User: The target is a DUF4176 domain-containing protein from Streptococcus.

Target sequence: MSETLLPMGTVVKLKDQTELIIIGRGSLVEQNQELVYFEYTSVLVPTGYQQADQLYFFNNSDIREVVFMGYKNDAEIEFESNFYQLVKKAGFKKGVTEL

Starting minibinder: SPSNPNLYFQVVVRGKGKGDDDDDEDDRRTMVFPFAIPVSDDDDDEELFERLKKAIMDFIREYRDKADDDDFEKKAREELRRLIEEVLNQ

This is the structural model for those sequences.
């Protein structure tokens, strides 16, 4: 159970070898008639963002490798703390990536 | 400012344009709507968060059939903001 939230611009490789760059944190999705959250919103490297249909949502447990760590300043640290505080208080269920 | 007590999340809505193996399967559209939720150190009302979750789910279900063009997305963003504000002020 990780409480670490990777910063914006981090590049990861998922367990299915998909290579993604993080462009957002905190997405709420309906999955199996429940509201669930994903830690990361991302796009393919090198294609990038063209339309919302090309967004990938994933969680820390899907990550095989961090290829490039994004920039973490004080604002990122505060966002990380607030993120997990909110999901805990709200009781949001963590989503499952369909790989 | 980073010290803003709000946390910014995204609500993801995926359209229901998918049918059977008909030629309409690729008409599905994904929309993403940002919103802000207050973060508080005080004991938060569990009922408030249940109402918030219900409002977000109702929004997702209502607008997934309406995932269309940019004008609709702008109107939906304003509607989500109003729904969240209404729940938070109750």
């Amino acid at each position: 159970m990780s409480e670490t939230l990777l910063p914006m611009g981090t590049v990861v490789k998922l367990k299915d070898q998909t290579e993604l760059i993080i462009i957002g944190r905190g997405s709420l999705v309906e999955q199996n008639q429940e509201l669930v959250y994903f830690e990361y919103t991302s796009v393919l490297v090198p294609t990038g963002y063209q339309q919302a249909d090309q967004l990938y949502f994933f969680n820390n447990s899907d990550i095989r490798e961090v290829v490039f760590m994004g920039y973490k300043n004080d604002a990122e640290i505060e966002f990380e703390s607030n993120f997990y505080q909110l999901v805990k208080k709200a009781g949001f269920k963590k989503g499952v990536t369909e790989l | 400012s980073p010290s803003n007590p709000n946390l910014y999340f995204q609500v993801v809505v995926r359209g229901k344009g998918k049918g059977d193996d008909d030629d309409d399967e690729d008409d599905r559209r994904t929309m993403v709507f940002p919103f802000a939720i207050p973060v508080s150190d005080d004991d938060d009302d569990e009922e408030l968060f249940e109402r918030l979750k219900k409002a977000i789910m109702d929004f997702i279900r209502e607008y997934r059939d309406k995932a269309d063009d940019d004008d609709f997305e702008k109107k939906a963003r304003e509607e989500l903001r109003r729904l969240i504000e209404e729940v938070l002020n109750q």

All structures and binding changes here are computed predictions, not measurements.

Hypothetically, would the binder edits Arg29→Trp, Pro38→Leu and Lys53→Leu make binding worse or better? Arg29 grazes target Asp53, and Pro38 has no regular contact. Lys53 rests against target Leu35 and Phe92 and hydrogen-bonds to the Ala90 backbone.

Expert: Far worse, by prediction, so the start remains the running best. The binder cannot be placed reliably on the target, leaving no contacts to explain the result. Leucine cannot make Lys53's side-chain hydrogen bond, but any of the three edits could be responsible.

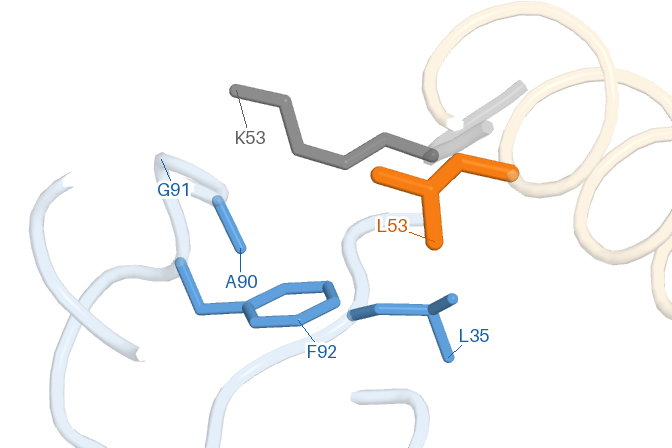
Lys53→Leu beside target Leu35, Ala90 and Phe92, with the old side chain gray, the new one orange and target residues blue. Dashes in these pictures mark polar contacts in a single prediction; the text goes by what most predictions agree on, which may be fewer bonds.

User: Rate Val11→Ala with Phe49→Glu as positive, negative or null for affinity. Val11 brushes target Leu28, while Phe49, in the binder's first helix, lies against target Leu86, Lys89 and Ala90.

Expert: Negative, the prediction says, so neither is kept. Ala11 still brushes target Leu28, but Glu49 hardly reaches target Lys89 and Ala90. A carboxylate probably covers this largely nonpolar patch less well than a ring, even with a lysine nearby.

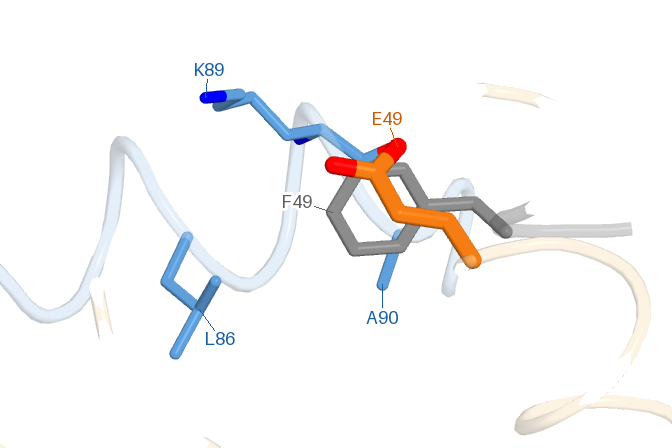
Phe49→Glu with target Leu86, Lys89 and Ala90.

User: Does Arg14→Ile with Ser40→Asp disrupt association? Arg14 leans on target Phe57, and Ser40 makes a backbone hydrogen bond with target Lys89.

Expert: No, predicted association is about the same, and the running best stands. Ile14 only skims target Val29. Asp40 keeps the bond to target Lys89, though binder Asp42 loses its own. Arg14's contact seems dispensable.

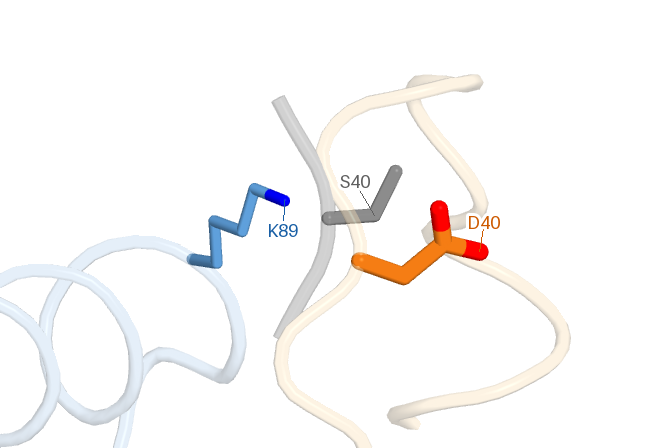
Ser40→Asp with target Lys89.

User: Would Pro5→Lys with Lys53→Arg be a gain or a loss? Pro5, in the binder's first strand, has no lasting contact, and Lys53 meets target Leu35, Ala90 and Phe92.

Expert: A predicted gain, and this design becomes the running best. Lys5 lies along target Asn82 and Leu86, while Arg53 retains the old contacts and adds target Gly91. Both side chains reach farther, which may let them cover more surface, but their contributions cannot be separated.

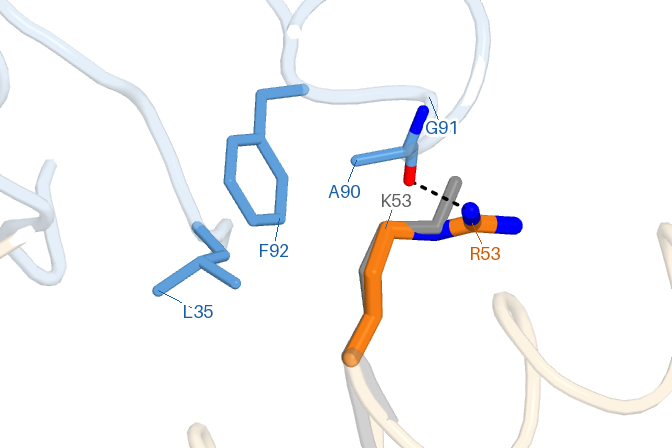
Lys53→Arg with target Leu35, Ala90, Gly91 and Phe92.

User: Could you say whether Leu7→Phe with Arg14→Asp is favourable? In the running best, Leu7 touches target Leu86 and Phe92, and Arg14 has no consistent partner.

Expert: No, it is predicted to be unfavourable, and both edits are dropped. Phe7 meets target Phe79, Asn82, Phe83 and Leu86, while Asp14 stays unengaged. Binder Lys5 trades its packing on target Asn82 and Leu86 for a salt bridge with target Glu78. The larger ring may displace it, although the charge reversal at binder position 14 could also matter.

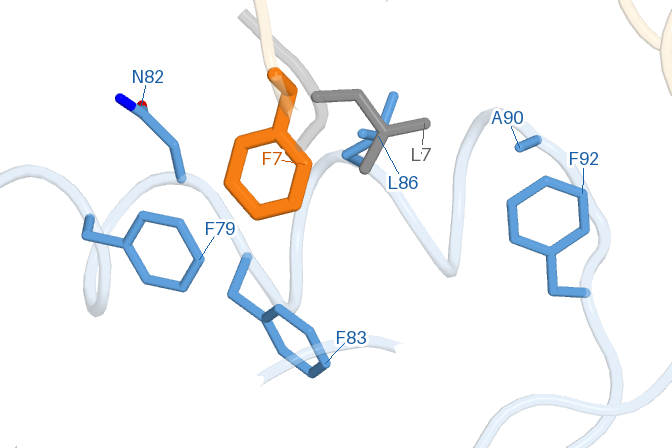
Leu7→Phe with target Phe79, Asn82, Phe83, Leu86 and Phe92.

User: Hypothetically, would Phe9→Leu, Phe49→Tyr and Arg53→Leu make binding worse or better? Phe9 nestles among target Gly26, Ser27, Leu28, Tyr37, Phe83, Val87 and Phe92. Phe49 touches target Lys89 and Ala90, and Arg53 meets target Leu35 and Ala90 through Phe92.

Expert: Worse, as modelled, so the running best holds. Leu9 retains only target Gly26 and Phe83, Tyr49 adds target Leu86, and Leu53 loses target Gly91 and the hydrogen bond to Ala90. An underfilled pocket and that missing bond are both plausible causes.

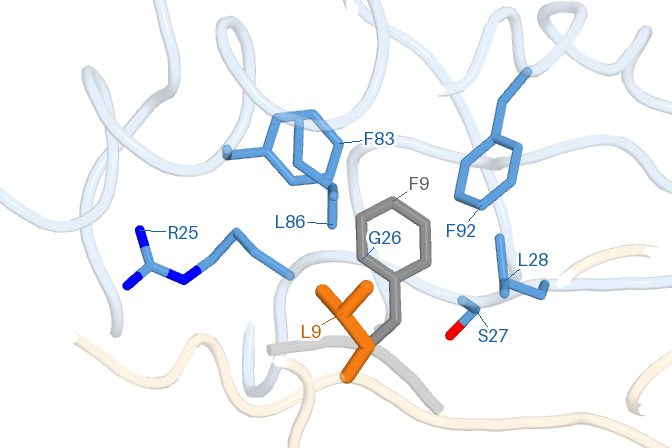
Phe9→Leu with target Gly26, Ser27, Leu28, Phe83 and Phe92.

User: Rate Asn6→Gln, Asp43→Ser and Ile60→Glu as positive, negative or null. The old contacts are all faint: Asn6 with target Leu86, Asp43 with target Lys89, and Ile60 with target Glu30 and Leu35.

Expert: Null is the expectation, and none carries forward. Gln6 remains marginal and Ser43 is disengaged. Glu60 settles against target Leu35 as binder Arg53 and Ile56 lose it, so the changes may offset one another.

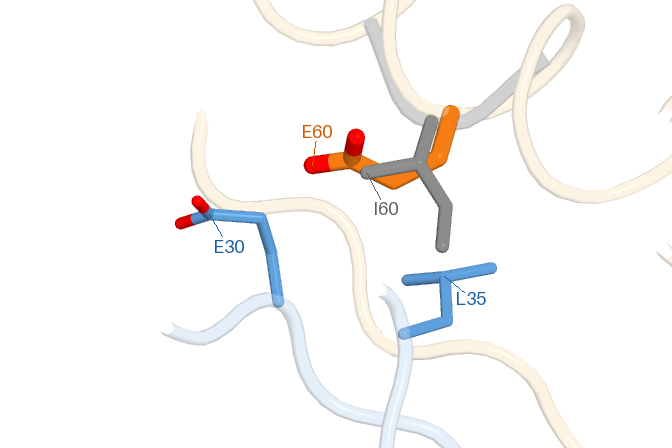
Ile60→Glu with target Glu30 and Leu35.

User: Does Phe35→Ser with Met57→Leu disrupt association? Phe35, in the binder's second strand, touches target Leu28. Met57, in its first helix, spans target Glu30, Gln33, Glu34 and Leu35.

Expert: No, computed association is essentially unaffected, and the running best stays. Ser35 loses target Leu28, while Leu57 gives up only target Gln33. New contacts elsewhere, including binder Ile37 against target Phe92, may compensate for the missing ring.

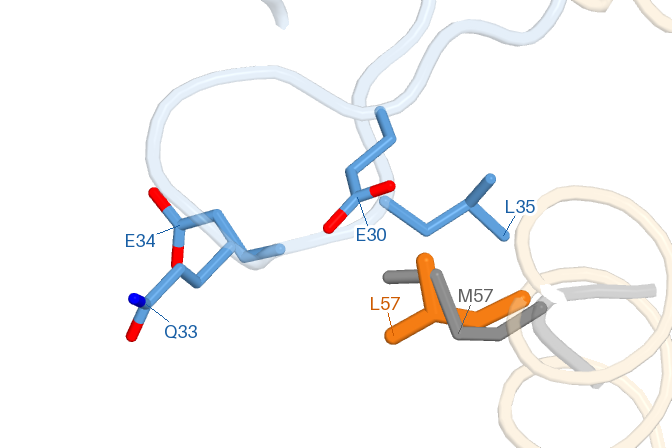
Met57→Leu with target Glu30, Gln33, Glu34 and Leu35.

User: Would Arg28→Lys with Ile56→Phe be a gain or a loss? Arg28, in a binder loop, grazes target Asp53. Ile56, in the first helix, sits against target Leu28 and Leu35.

Expert: A gain in predicted binding, and both edits enter the running best. Phe56 keeps those two leucines and also reaches target Phe92, whereas Lys28 still just grazes target Asp53. Fuller packing of the hydrophobic patch by the ring is the likelier explanation, though neither edit appears alone.

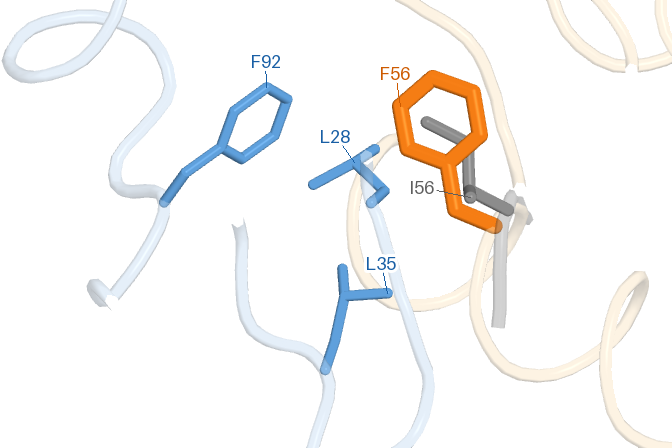
Ile56→Phe with target Leu28, Leu35 and Phe92.

User: Is Asp42→Ala with Phe49→Leu a favourable change? Asp42 lightly touches target Lys89, and Phe49 covers target Lys89 and Ala90.

Expert: No, it is unfavourable in the prediction and is set aside. Ala42 has no stable contact, and Leu49 holds only target Ala90. Binder Arg53 shifts its hydrogen bond from target Ala90 to Gly91 and leaves target Phe92. Leucine may be too small to support this edge of the interface.

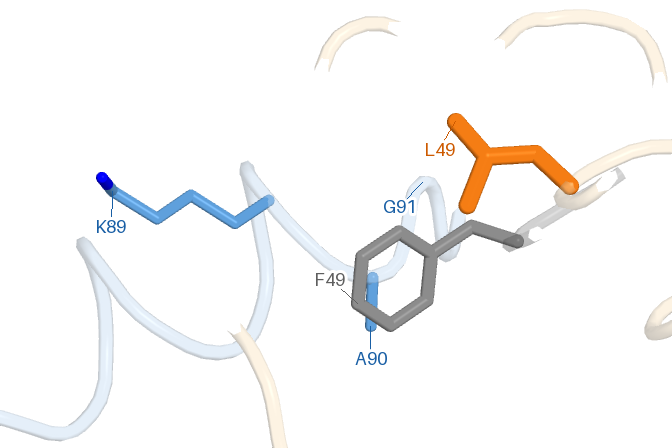
Phe49→Leu with target Lys89, Ala90 and Gly91.

User: Hypothetically, would Asp41→Leu, Met57→Leu and Arg64→Lys make binding worse or better? Asp41, in a loop, skims target Lys89. Met57 spans target Glu30 and Gln33 through Leu35, and Arg64 forms a salt bridge with target Glu30.

Expert: Better, by prediction, making this the running best. Leu41 rests on target Gln85, Leu57 keeps target Glu30 and Leu35, and Lys64 preserves the salt bridge. Binder Ile60 also gains target Val29. The loop's new packing may help, but no edit is isolated, and Met57→Leu earlier came with a different partner.

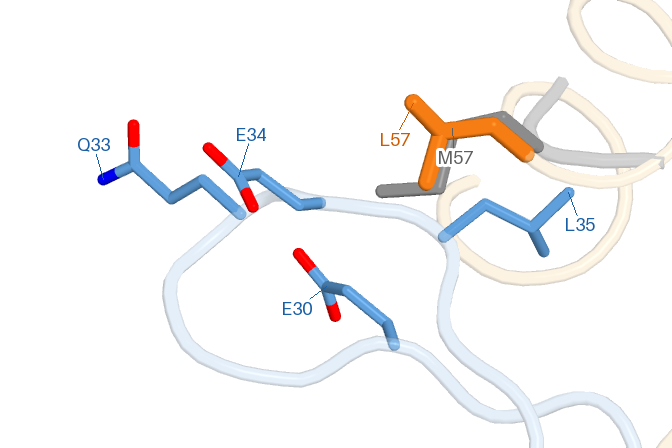
Met57→Leu with target Glu30, Gln33, Glu34 and Leu35.

User: Rate Gln10→Asn, Asp43→Lys and Arg81→Gln as positive, negative or null. Gln10 pairs backbone to backbone with target Gly26 and Leu28 and hydrogen-bonds to target Ser27 and Thr41. Asp43 has a backbone bond with target Lys89, and Arg81, in the second helix, has no regular contact.

Expert: Most likely null for predicted affinity, so nothing changes hands in the running best. Asn10 swaps the bonds to target Ser27 and Thr41 for another to the Gly26 backbone. Lys43 keeps its backbone bond, and Gln81 stays unengaged. The strand pairing survives, which probably explains the tolerance.

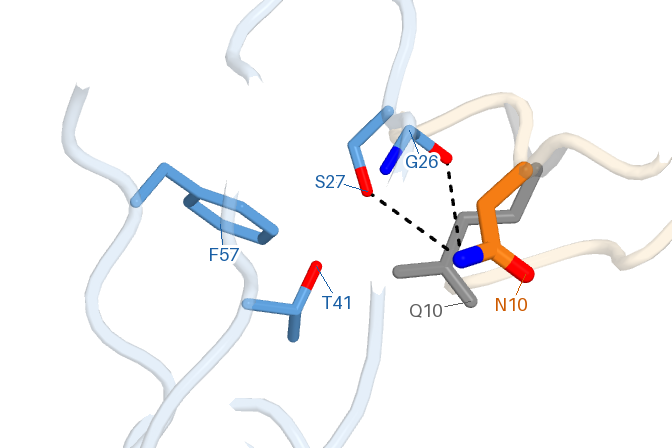
Gln10→Asn with target Gly26, Ser27, Thr41 and Phe57.

User: Does Leu7→Lys with Ile60→Phe disrupt association? Leu7 lies against target Leu86 and Phe92, and Ile60 against target Val29 and Glu30.

Expert: Yes, predicted association is severely disrupted, and the design is discarded. With no dependable placement, contacts cannot say why. Lysine may bring charge into a hydrophobic site, phenylalanine may crowd the helix face, or both.

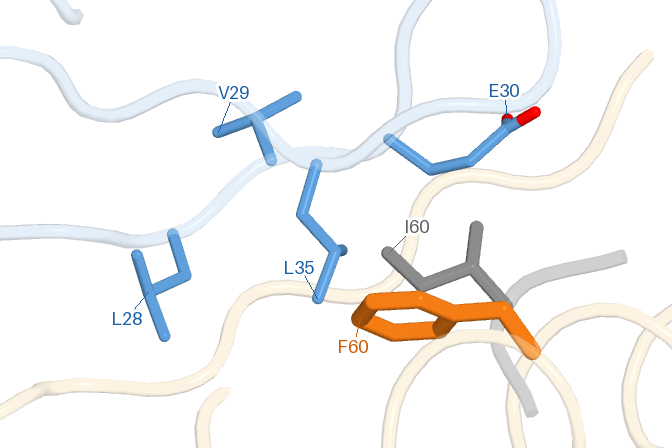
Ile60→Phe with target Leu28, Val29, Glu30 and Leu35.

User: Would Arg29→Lys with Phe35→Gly be a gain or a loss? Arg29 brushes target Asp53, and Phe35 leans on target Leu28.

Expert: A large predicted loss, so neither is kept. Lys29 still brushes target Asp53, Gly35 makes no lasting contact, and binder Phe9 loses target Ser27 and Tyr37. Since serine was tolerated at binder position 35 in an earlier design, losing the ring seems an incomplete explanation. Glycine's flexibility may unsettle the strand.

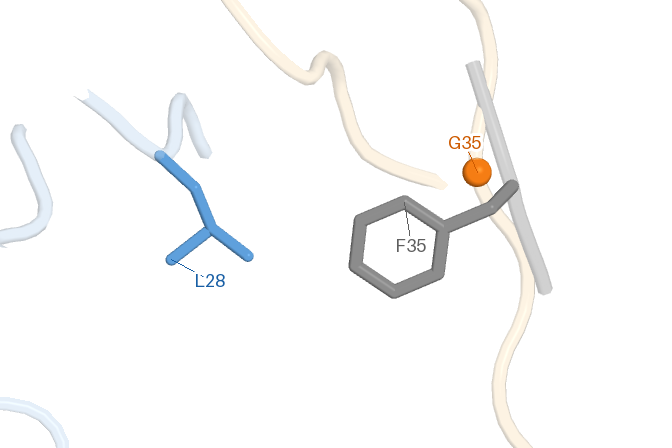
Phe35→Gly with target Leu28.

User: Could you say whether Phe9→Trp, Arg14→Trp and Phe56→Lys are favourable together? Phe9 occupies the pocket that includes target Tyr37, Phe83 and Val87. Arg14 skims target Ala52, Asp53, Leu55 and Phe57, and Phe56 covers target Leu28, Leu35 and Phe92.

Expert: No, they are computed to be strongly unfavourable, and the running best stands. No trustworthy arrangement emerges, so reasons are conjecture: Trp9 may overfill the pocket, and Lys56 would put charge against nonpolar side chains.

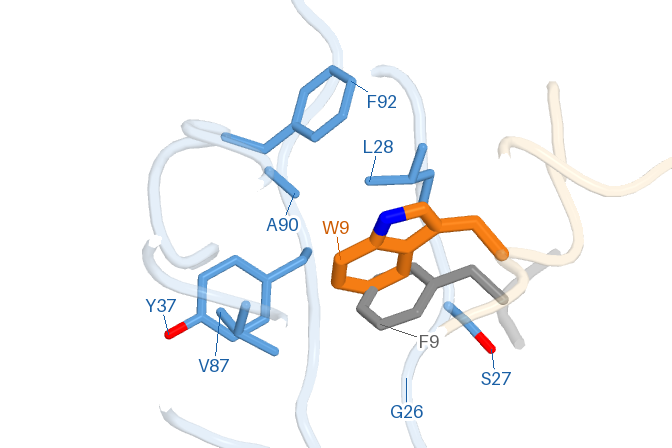
Phe9→Trp with target Gly26, Leu28, Tyr37, Val87 and Phe92.

User: Hypothetically, would Asn6→Pro, Glu25→Tyr and Asp43→Lys make binding worse or better? Asn6 grazes target Leu86, Glu25 sits in a loop without a target partner, and Asp43 has its backbone bond with target Lys89.

Expert: Neither, as predicted, and none is adopted. Each new residue behaves much like the old, probably because these side chains contribute little to the interface. Binder Lys5 loses a salt bridge with target Glu78, while binder Asp45 gains one with target Lys89.

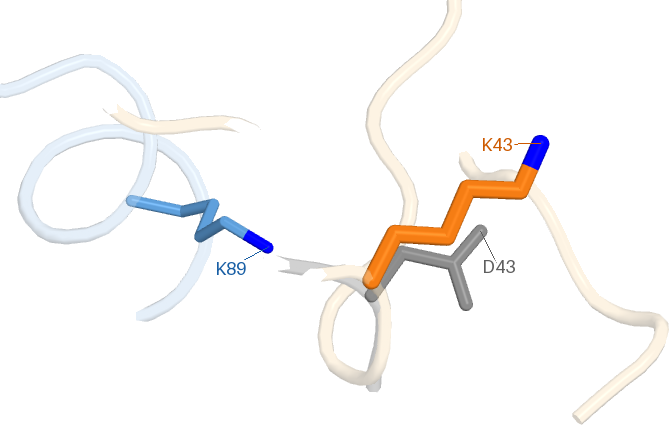
Asp43→Lys with target Lys89.

User: Rate Asn6→Pro with Ser40→Asp as positive, negative or null. Asn6 lightly touches target Leu86, and Ser40, in the second strand, makes a backbone bond with target Lys89.

Expert: Strongly negative in the prediction, so both are dropped. Neither new residue holds a contact. Binder Lys5 leaves target Asn82 and Leu86, and binder Leu7 moves from target Phe92 to Phe79 and Asn82. Each edit appeared earlier in a neutral design, so the combination, or the changed sequence around Asp40, may shift the binder's seating.

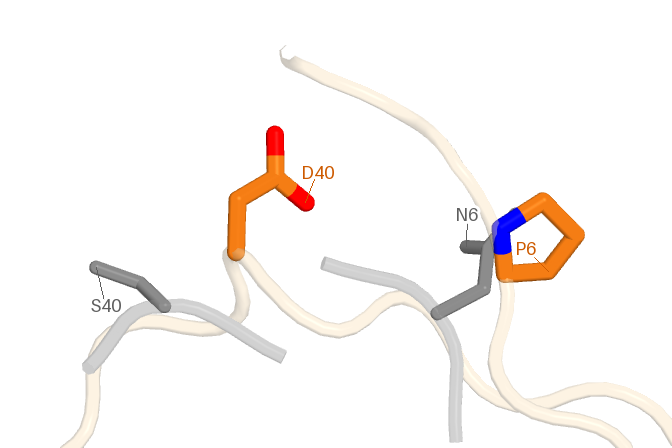
Ser40→Asp and Asn6→Pro, with the old binder laid onto the new pose and no target residue near enough to draw.

User: Which design is best overall?

Expert: The one carrying Pro5→Lys, Arg28→Lys, Asp41→Leu, Lys53→Arg, Ile56→Phe, Met57→Leu and Arg64→Lys. It is predicted to bind far better than the start, with a confidently modelled interface.

Final sequence: SPSNKNLYFQVVVRGKGKGDDDDDEDDKRTMVFPFAIPVSLDDDDEELFERLRKAFLDFIREYKDKADDDDFEKKAREELRRLIEEVLNQ

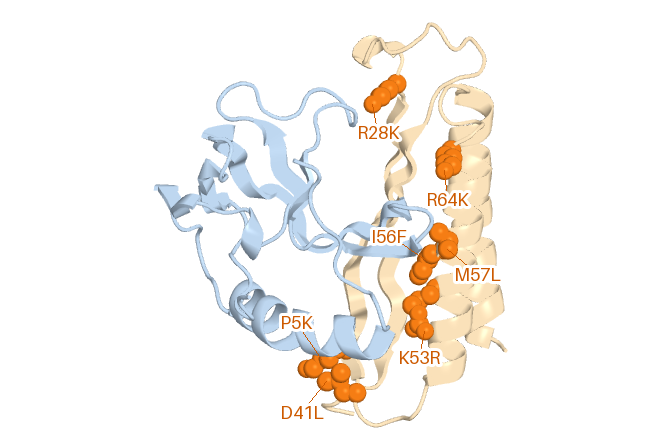
The whole final complex, with the target pale blue, the binder pale orange and side chains that differ from the start as orange spheres.

User: What does this target want from a binder?

Expert: The predictions favour a strand that pairs with the backbone of target Gly26 and Leu28 through binder positions 10 and 12, beside a close-fitting hydrophobic cluster. Binder Leu7, Phe9 and Phe56 all meet target Phe92, and binder Phe49 covers target Lys89 and Ala90.

Around that core, they favour long, positive binder side chains: Lys5 near target Glu78, Arg53 bonded to the backbone of target Ala90, and lysine or arginine at 64 opposite target Glu30. Leucines suit binder positions 41 and 57, while the side chain at 43 can vary.

On the binder, they disfavour charge at 7, 49 or 56, resizing Leu7 or Phe9, leucine at 49 or 53, glycine at 35, phenylalanine at 60, and Pro6 combined with Asp40. Because the edits come in groups, each single-position preference remains an inference.